# Interface replacements in a nanobody against a bacterial DUF302 protein

The starting design was a 118-residue nanobody (VHH) modeled against a bacterial DUF302 domain-containing protein, with its three CDR loops spread over a helix, a strand and the loop between them.

Target sequence: MQQLDYTVETKNNFEDTVISIEAKAQEKGFRVLAVHDVKATLESKGFNRDPLTIIEICNAKYASEVLAKDIKLALMLPCPICVYVEDNKTFISAMRPAAIPDFFPEADIKTIADEVDKIVVSILDEIK

Starting nanobody: QVQLVESGGGLVQPGGSLRLSCAASGFTFSSYTYNWYRQVPGQGLEWVTSIYLSRLAAYADSVKGRFTVSRDNPKSTVSLQMNSLKPEDTGVYYCMAIGGGYGYPDHWGQGTQVTVSS

The predicted pose of the binder on its target:
Amino acid sequence: MQQLDYTVETKNNFEDTVISIEAKAQEKGFRVLAVHDVKATLESKGFNRDPLTIIEICNAKYASEVLAKDIKLALMLPCPICVYVEDNKTFISAMRPAAIPDFFPEADIKTIADEVDKIVVSILDEIK
Amino acid sequence: QVQLVESGGGLVQPGGSLRLSCAASGFTFSSYTYNWYRQVPGQGLEWVTSIYLSRLAAYADSVKGRFTVSRDNPKSTVSLQMNSLKPEDTGVYYCMAIGGGYGYPDHWGQGTQVTVSS
């Protein structure tokens, strides 16, 4: 059973970490589709929390390939990468694409998922 | 039909200010990272600043504290506020949208001239 997440601590501050993820994903052939400042959104509604930003990345070629095998794989796209602060430390957490085939055993997506997983792990490893 | 059009360049004295604008059309503005580059006479193309989907920005060391980049997603505009200008800031300034993936090429503007001279 593949572990669901890959999580690392980074010595970069929160904002520099967000910048680095956006830049690195683009260098590796992914588009950044959305960035959600969850802390700002919650604070606008009266809720307090430490910084949390969710970065959605996708690559059109890989997305097209998996959607051709099973349209319900849209539920697992785009790939989220989270940056958050906990105990004054900054963390990066990504869901492992290599975990996706366990939920879609008939879709024959293991090779694609493993390729994307290596890229996502490398993004985090090169930033931390 | 993708276009990036820079404006706001001109002649300014050392210590002066200029505000460059980059108007984007033909694509979903909010889905791109934007850069400013400059072509300095006798030198290659130099990265100046980037502004990301997060609205966070990175700057070349040579412009930190003097230049501020911003983006206005509803107006599809990127702006570069340039303060405390120096003669070495002279060049053609280009706006560039980073494609960032398979099937998404980078897009470049035509450039706008900035001249800092007495």

Numbering is sequential along each chain and follows no antibody scheme. In CDR2, Y52 and L56 covered the target helix from E15 to A23, while L53 and S54 hydrogen-bonded to target E22. In CDR1, T33 bonded to target Q26 and S31 to target R31. CDR3 gathered around that same arginine and reached target A60 and K61.

All structures were computed, and every binding outcome is a prediction from scoring the modeled interface, not a measurement. Each design was compared with the parent sequence, the best one up to that point.

## G101A+Y104I

G101A+Y104I was computed to be unfavorable. Binder Y104 had rested against target R31 and A60, whereas isoleucine reached only R31. A101 grazed target G29 and R31 but lost glycine's faint contact with F30. Either CDR3 replacement could have been responsible, and neither was kept.

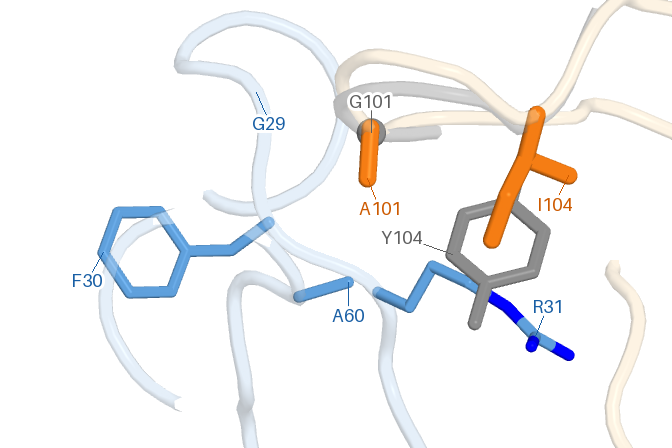
G101A+Y104I beside target G29, F30, R31 and A60, with old side chains gray, new ones orange and target residues blue. Dashes in these pictures mark polar contacts in a single prediction; a bond that most other predictions lack is treated as absent in the text.

## S54G+A57P

The calculation strongly disfavored S54G+A57P. No reliable binding pose emerged. In the parent sequence, S54 made backbone and side-chain hydrogen bonds to target E22, while A57 only brushed target I19. Glycine removes the hydroxyl and proline restricts the backbone, so either might have unsettled CDR2.

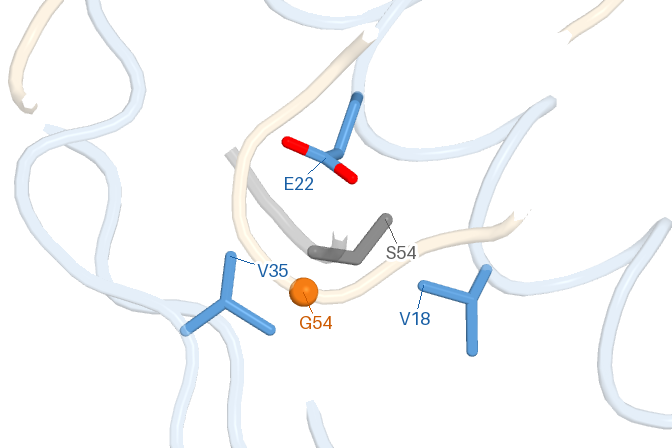
S54G laid onto the earlier design's pose, near target V18, E22 and V35.

## L53G

L53G was expected to be a much weaker binder. The leucine had lain against V32 on the target strand while making a backbone hydrogen bond to target E22. The glycine design could not be placed with confidence, suggesting that CDR2 depended on this hydrophobic contact, on a less flexible backbone, or on both.

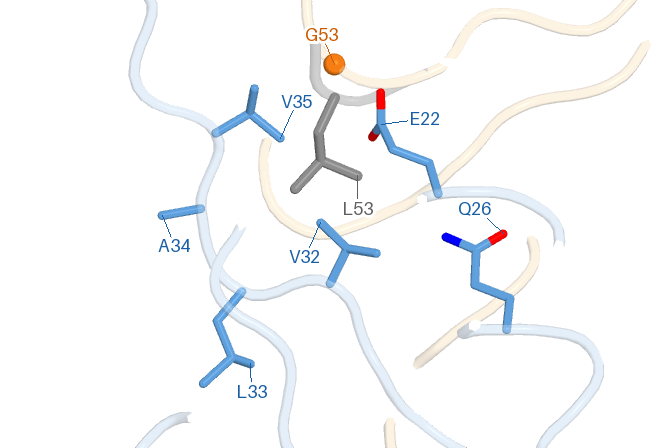
L53G laid onto the earlier design's pose, with target E22, Q26 and V32 through V35.

## Y32F+Y102N

Y32F+Y102N was inferior by the score. Binder F32 packed against target R31, which the tyrosine had hardly reached. N102 formed a hydrogen bond to target N59 but gave up the ring's contact with target K61. That loss may have outweighed both gains, although the replacements were not separated.

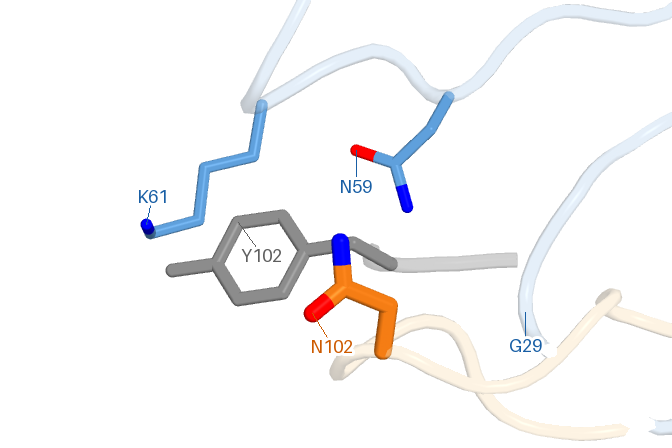
Y102N with target G29, N59 and K61.

## Y102R

Y102R was predicted to destabilize the complex. Tyrosine had leaned on target K61, but arginine found no lasting partner, plausibly because the two positive charges repel. Elsewhere, binder S54 gained contact with target V35, and binder I98 lost its packing against target Q26.

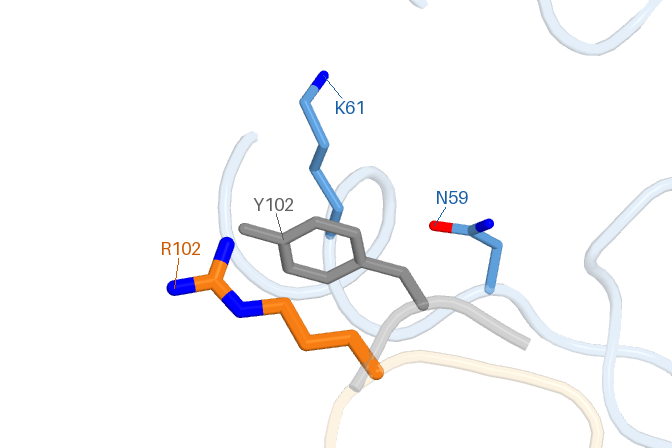
Y102R near target N59 and K61.

## S31R+L56R

S31R+L56R was computed to be highly unfavorable, and its placement was uncertain. Binder L56 had covered target E15, V18 and I19, a partly hydrophobic patch that may suit arginine poorly despite the glutamate. Binder S31 had made a backbone hydrogen bond to target R31, so an arginine there could also have brought like charges together.

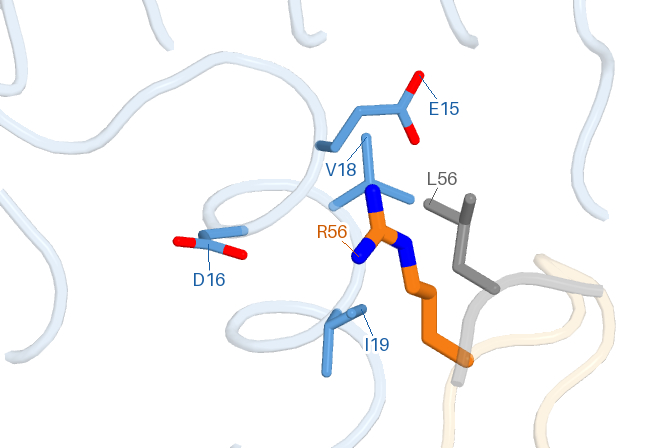
L56R with target E15, D16, V18 and I19.

## L56Y

L56Y was about level with the parent sequence by the score and was not adopted. Tyrosine covered target E15, V18 and I19, as leucine had. This patch of helix appeared to accept either an aliphatic or an aromatic surface.

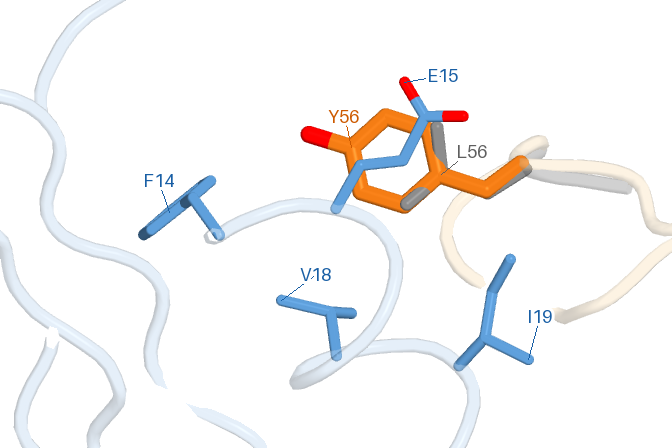
L56Y beside target F14, E15, V18 and I19.

## S31D+S54A

S31D+S54A was far inferior by the score and yielded no trustworthy pose. An aspartate in CDR1 could in principle complement target R31, the partner of binder S31. Alanine, however, lacks the hydroxyl through which binder S54 bonded to target E22. That loss is a plausible cause, but the aspartate may have contributed.

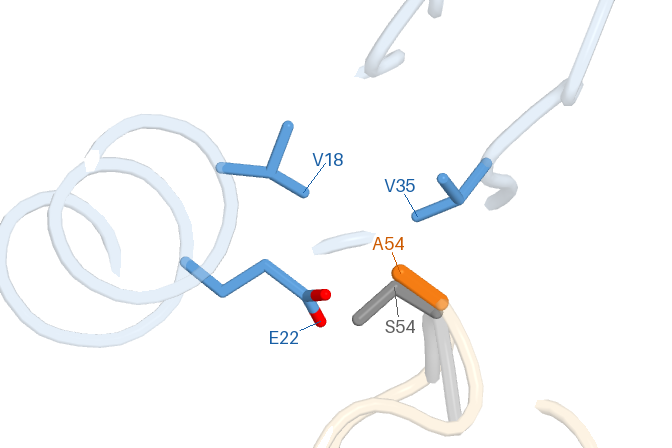
S54A with target V18, E22 and V35.

## S54Q+L56S

S54Q+L56S was predicted to destabilize the complex severely. The model settled on no clear arrangement, so only the old contacts offered clues. Glutamine may have been too long to reproduce serine's bonds to target E22, and serine at binder position 56 offered little surface to cover target V18 and I19.

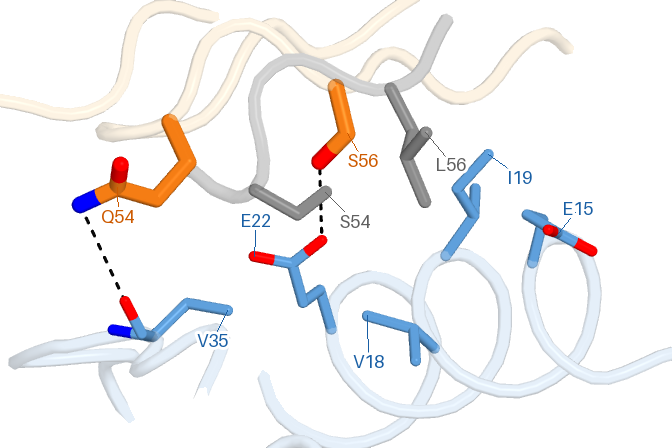
S54Q+L56S with target E15, V18, I19, E22 and V35.

## A57P

A57P alone was disfavored by the calculation. Proline skimmed target I19 just as alanine had, so the contacts did not explain the result. The penalty was smaller than for S54G+A57P, implying that removing binder S54 had added to the damage in that pair.

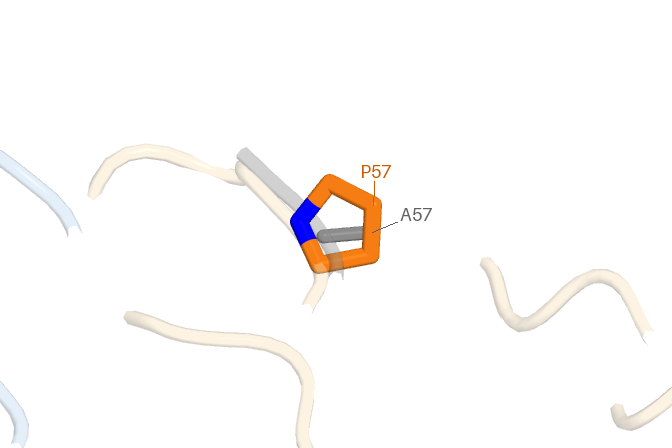
A57P, with no target residue close enough to be drawn.

## G100Q+Y104E

G100Q+Y104E was expected to be a weaker binder. Binder G100 had made backbone-to-backbone hydrogen bonds with target F30 and R31, which glutamine exchanged for a side-chain bond and packing with R31. Unlike the tyrosine, E104 made no stable contact with that arginine, despite its opposite charge. Binder I98 also lost its packing with target Q26, and G99 its bond to target R31, suggesting that CDR3 had shifted.

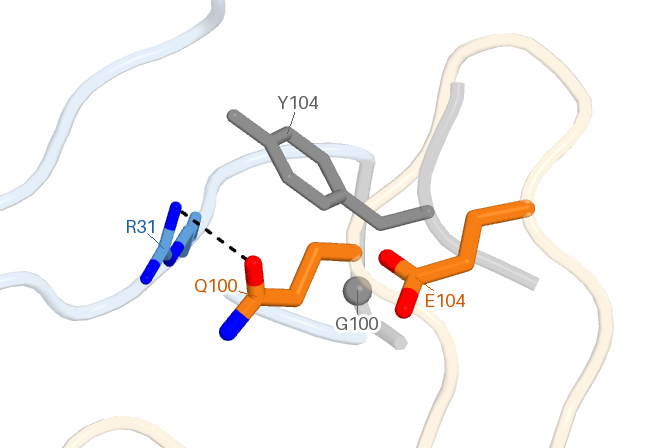
G100Q+Y104E around target R31, with the old binder laid onto the new pose.

## Y32R+L53T

The calculation heavily disfavored Y32R+L53T and left its binding geometry unresolved. Binder Y32 had lightly touched target R31, where another arginine risks repulsion. Threonine is shorter and more polar than leucine and may have covered target V32 poorly, in keeping with L53G.

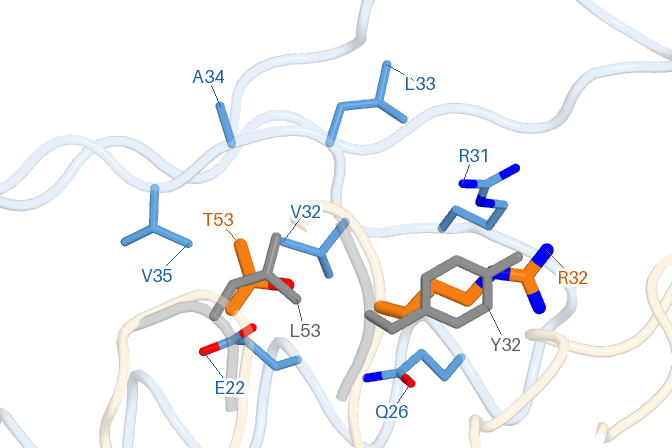
Y32R+L53T with target E22, Q26 and R31 through V35.

## G101L

G101L was computed to be unfavorable. Leucine pressed against target G29, replacing glycine's glancing contacts with G29, F30 and R31. The added packing did not account for the outcome; the CDR3 loop may have needed glycine's small size or backbone freedom here.

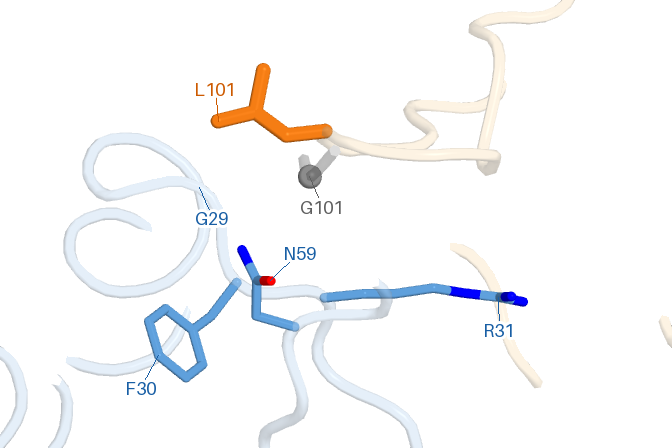
G101L near target G29, F30, R31 and N59.

## L53F+G101H

Much weaker binding was expected for L53F+G101H, which had no dependable pose. Phenylalanine put a rigid ring where leucine had fitted against target V32, and histidine added bulk near target G29. Crowding at either site was possible. The starting design remained the parent sequence.

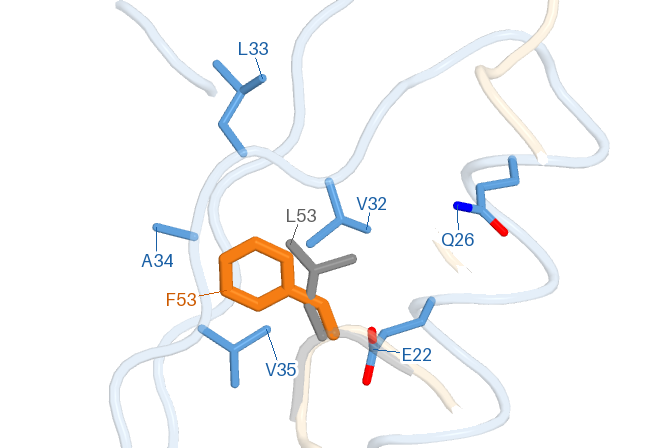
L53F with target E22, Q26 and V32 through V35.

## R55N+G99A

R55N+G99A was favored by the calculation and became the parent sequence. Binder A99 packed against target R31 in place of glycine's backbone hydrogen bond, while position 55 had no persistent contact before or after. Binder S31 gained a side-chain bond to target R31, S54 gained packing with target V35, and I98 traded packing against target Q26 for a backbone bond to it. Alanine may have steadied CDR3, though removing the charge at position 55 could also have helped.

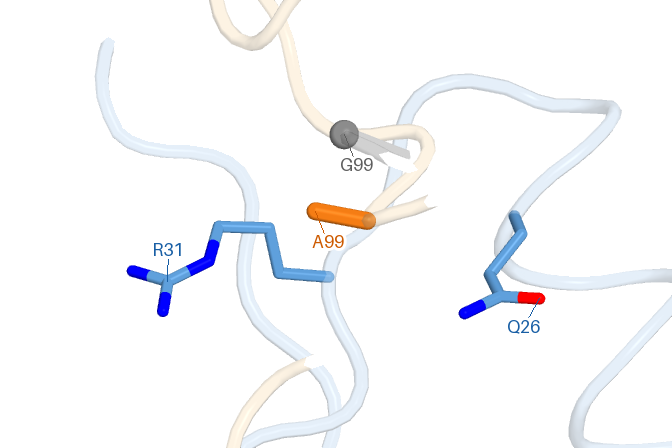
G99A beside target Q26 and R31.

## S31Q

S31Q was predicted to stabilize the complex and was carried forward with R55N+G99A. Both serine and glutamine hydrogen-bonded to target R31, so the contacts alone did not explain the gain. The longer side chain may have reached the arginine with better geometry.

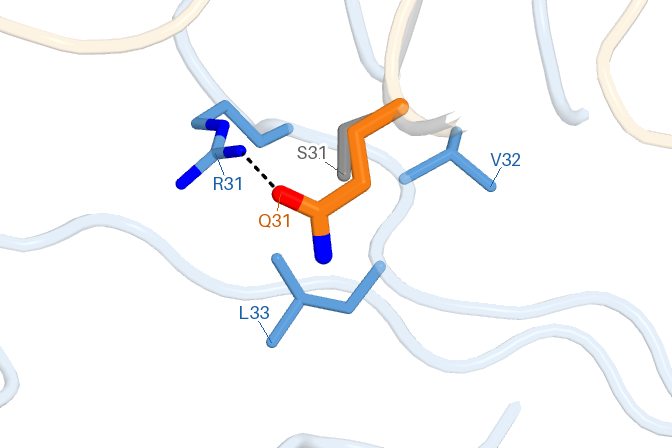
S31Q with target R31, V32 and L33.

## I98L+Y104D

I98L+Y104D was superior by the score, and both replacements joined the parent sequence. Binder Y104, which by then both packed against and hydrogen-bonded to target R31, gave way to an aspartate that formed a salt bridge with it. L98 kept the backbone bond to target Q26 and added packing there. Binder Y32 gained a hydrogen bond to target R31 as binder Q31 lost its own, and Y102 gained a backbone-to-backbone bond with target G29. Charge pairing and a better-seated loop were both plausible contributors, but neither replacement was tested alone.

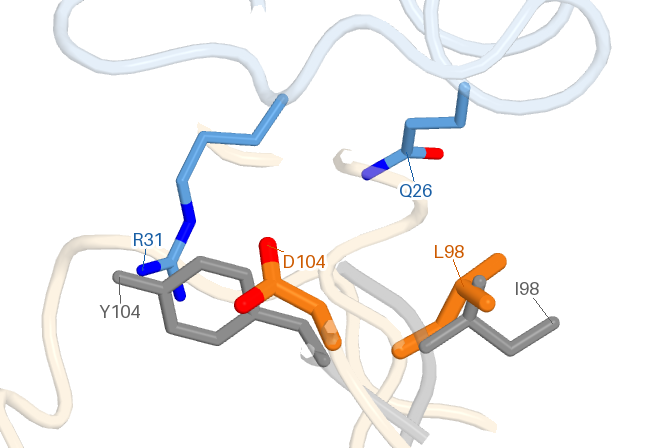
I98L+Y104D with target Q26 and R31.

## L53M+Y102M

L53M+Y102M was computed to be strongly unfavorable and was not kept. Binder M53 retained the backbone bond to target E22 and extended its packing from target V32 to L33 and A34. M102 preserved the contacts with target G29 and K61. The only loss, binder S54 against target V35, hardly explained so large a drop. Two flexible methionines may have fitted less snugly than leucine and tyrosine.

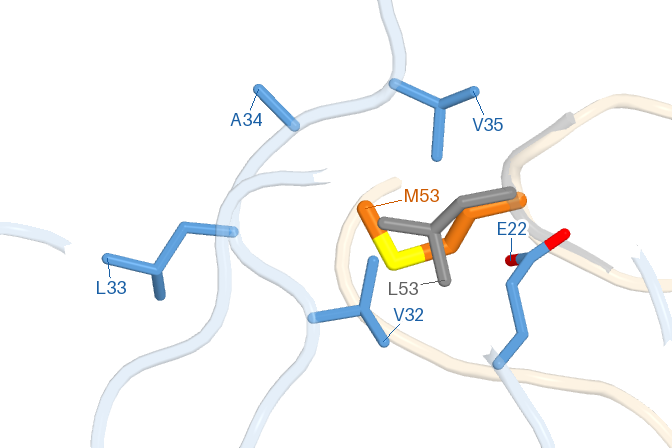
L53M beside target E22 and V32 through V35.

## S31Q+R55N+I98L+G99A+Y104D

The best design overall combined these five replacements. It was expected to be a much stronger binder than the starting nanobody, and its interface was predicted with confidence.

Final nanobody: QVQLVESGGGLVQPGGSLRLSCAASGFTFSQYTYNWYRQVPGQGLEWVTSIYLSNLAAYADSVKGRFTVSRDNPKSTVSLQMNSLKPEDTGVYYCMALAGGYGDPDHWGQGTQVTVSS

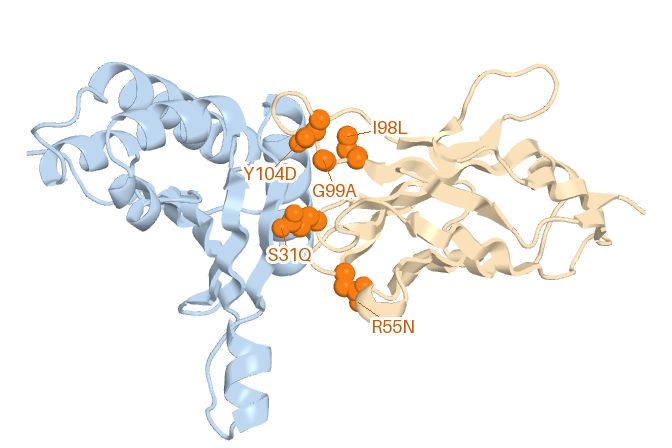
The whole final complex, with the target pale blue, the binder pale orange and side chains that differ from the start as orange spheres.

## What this target wants from a binder

Along the target helix and strand, the predictions favored keeping the original CDR2 contacts. These were an aromatic Y52 over target I19, E22 and A23, leucine at 53 against target V32, and a small hydrogen-bonding serine at 54 for target E22. Binder position 56 suited a large hydrophobic side chain, either leucine or tyrosine.

Around target R31, the favored binder offered aspartate at 104 for a salt bridge, alanine at 99 for packing and tyrosine at 32 for packing and a hydrogen bond, with glutamine nearby at 31. Binder T33 and L98 held target Q26, and tyrosine at 102 lay against target K61.

The predictions argued against replacing binder L53 or S54, putting proline at 57, or enlarging G100 or G101, although some of this evidence came only from paired replacements. Every design that introduced an arginine was disfavored. Neither extra contacts nor an opposite charge guaranteed a predicted gain: an acid at binder position 104 was part of a favored design only when it reached target R31.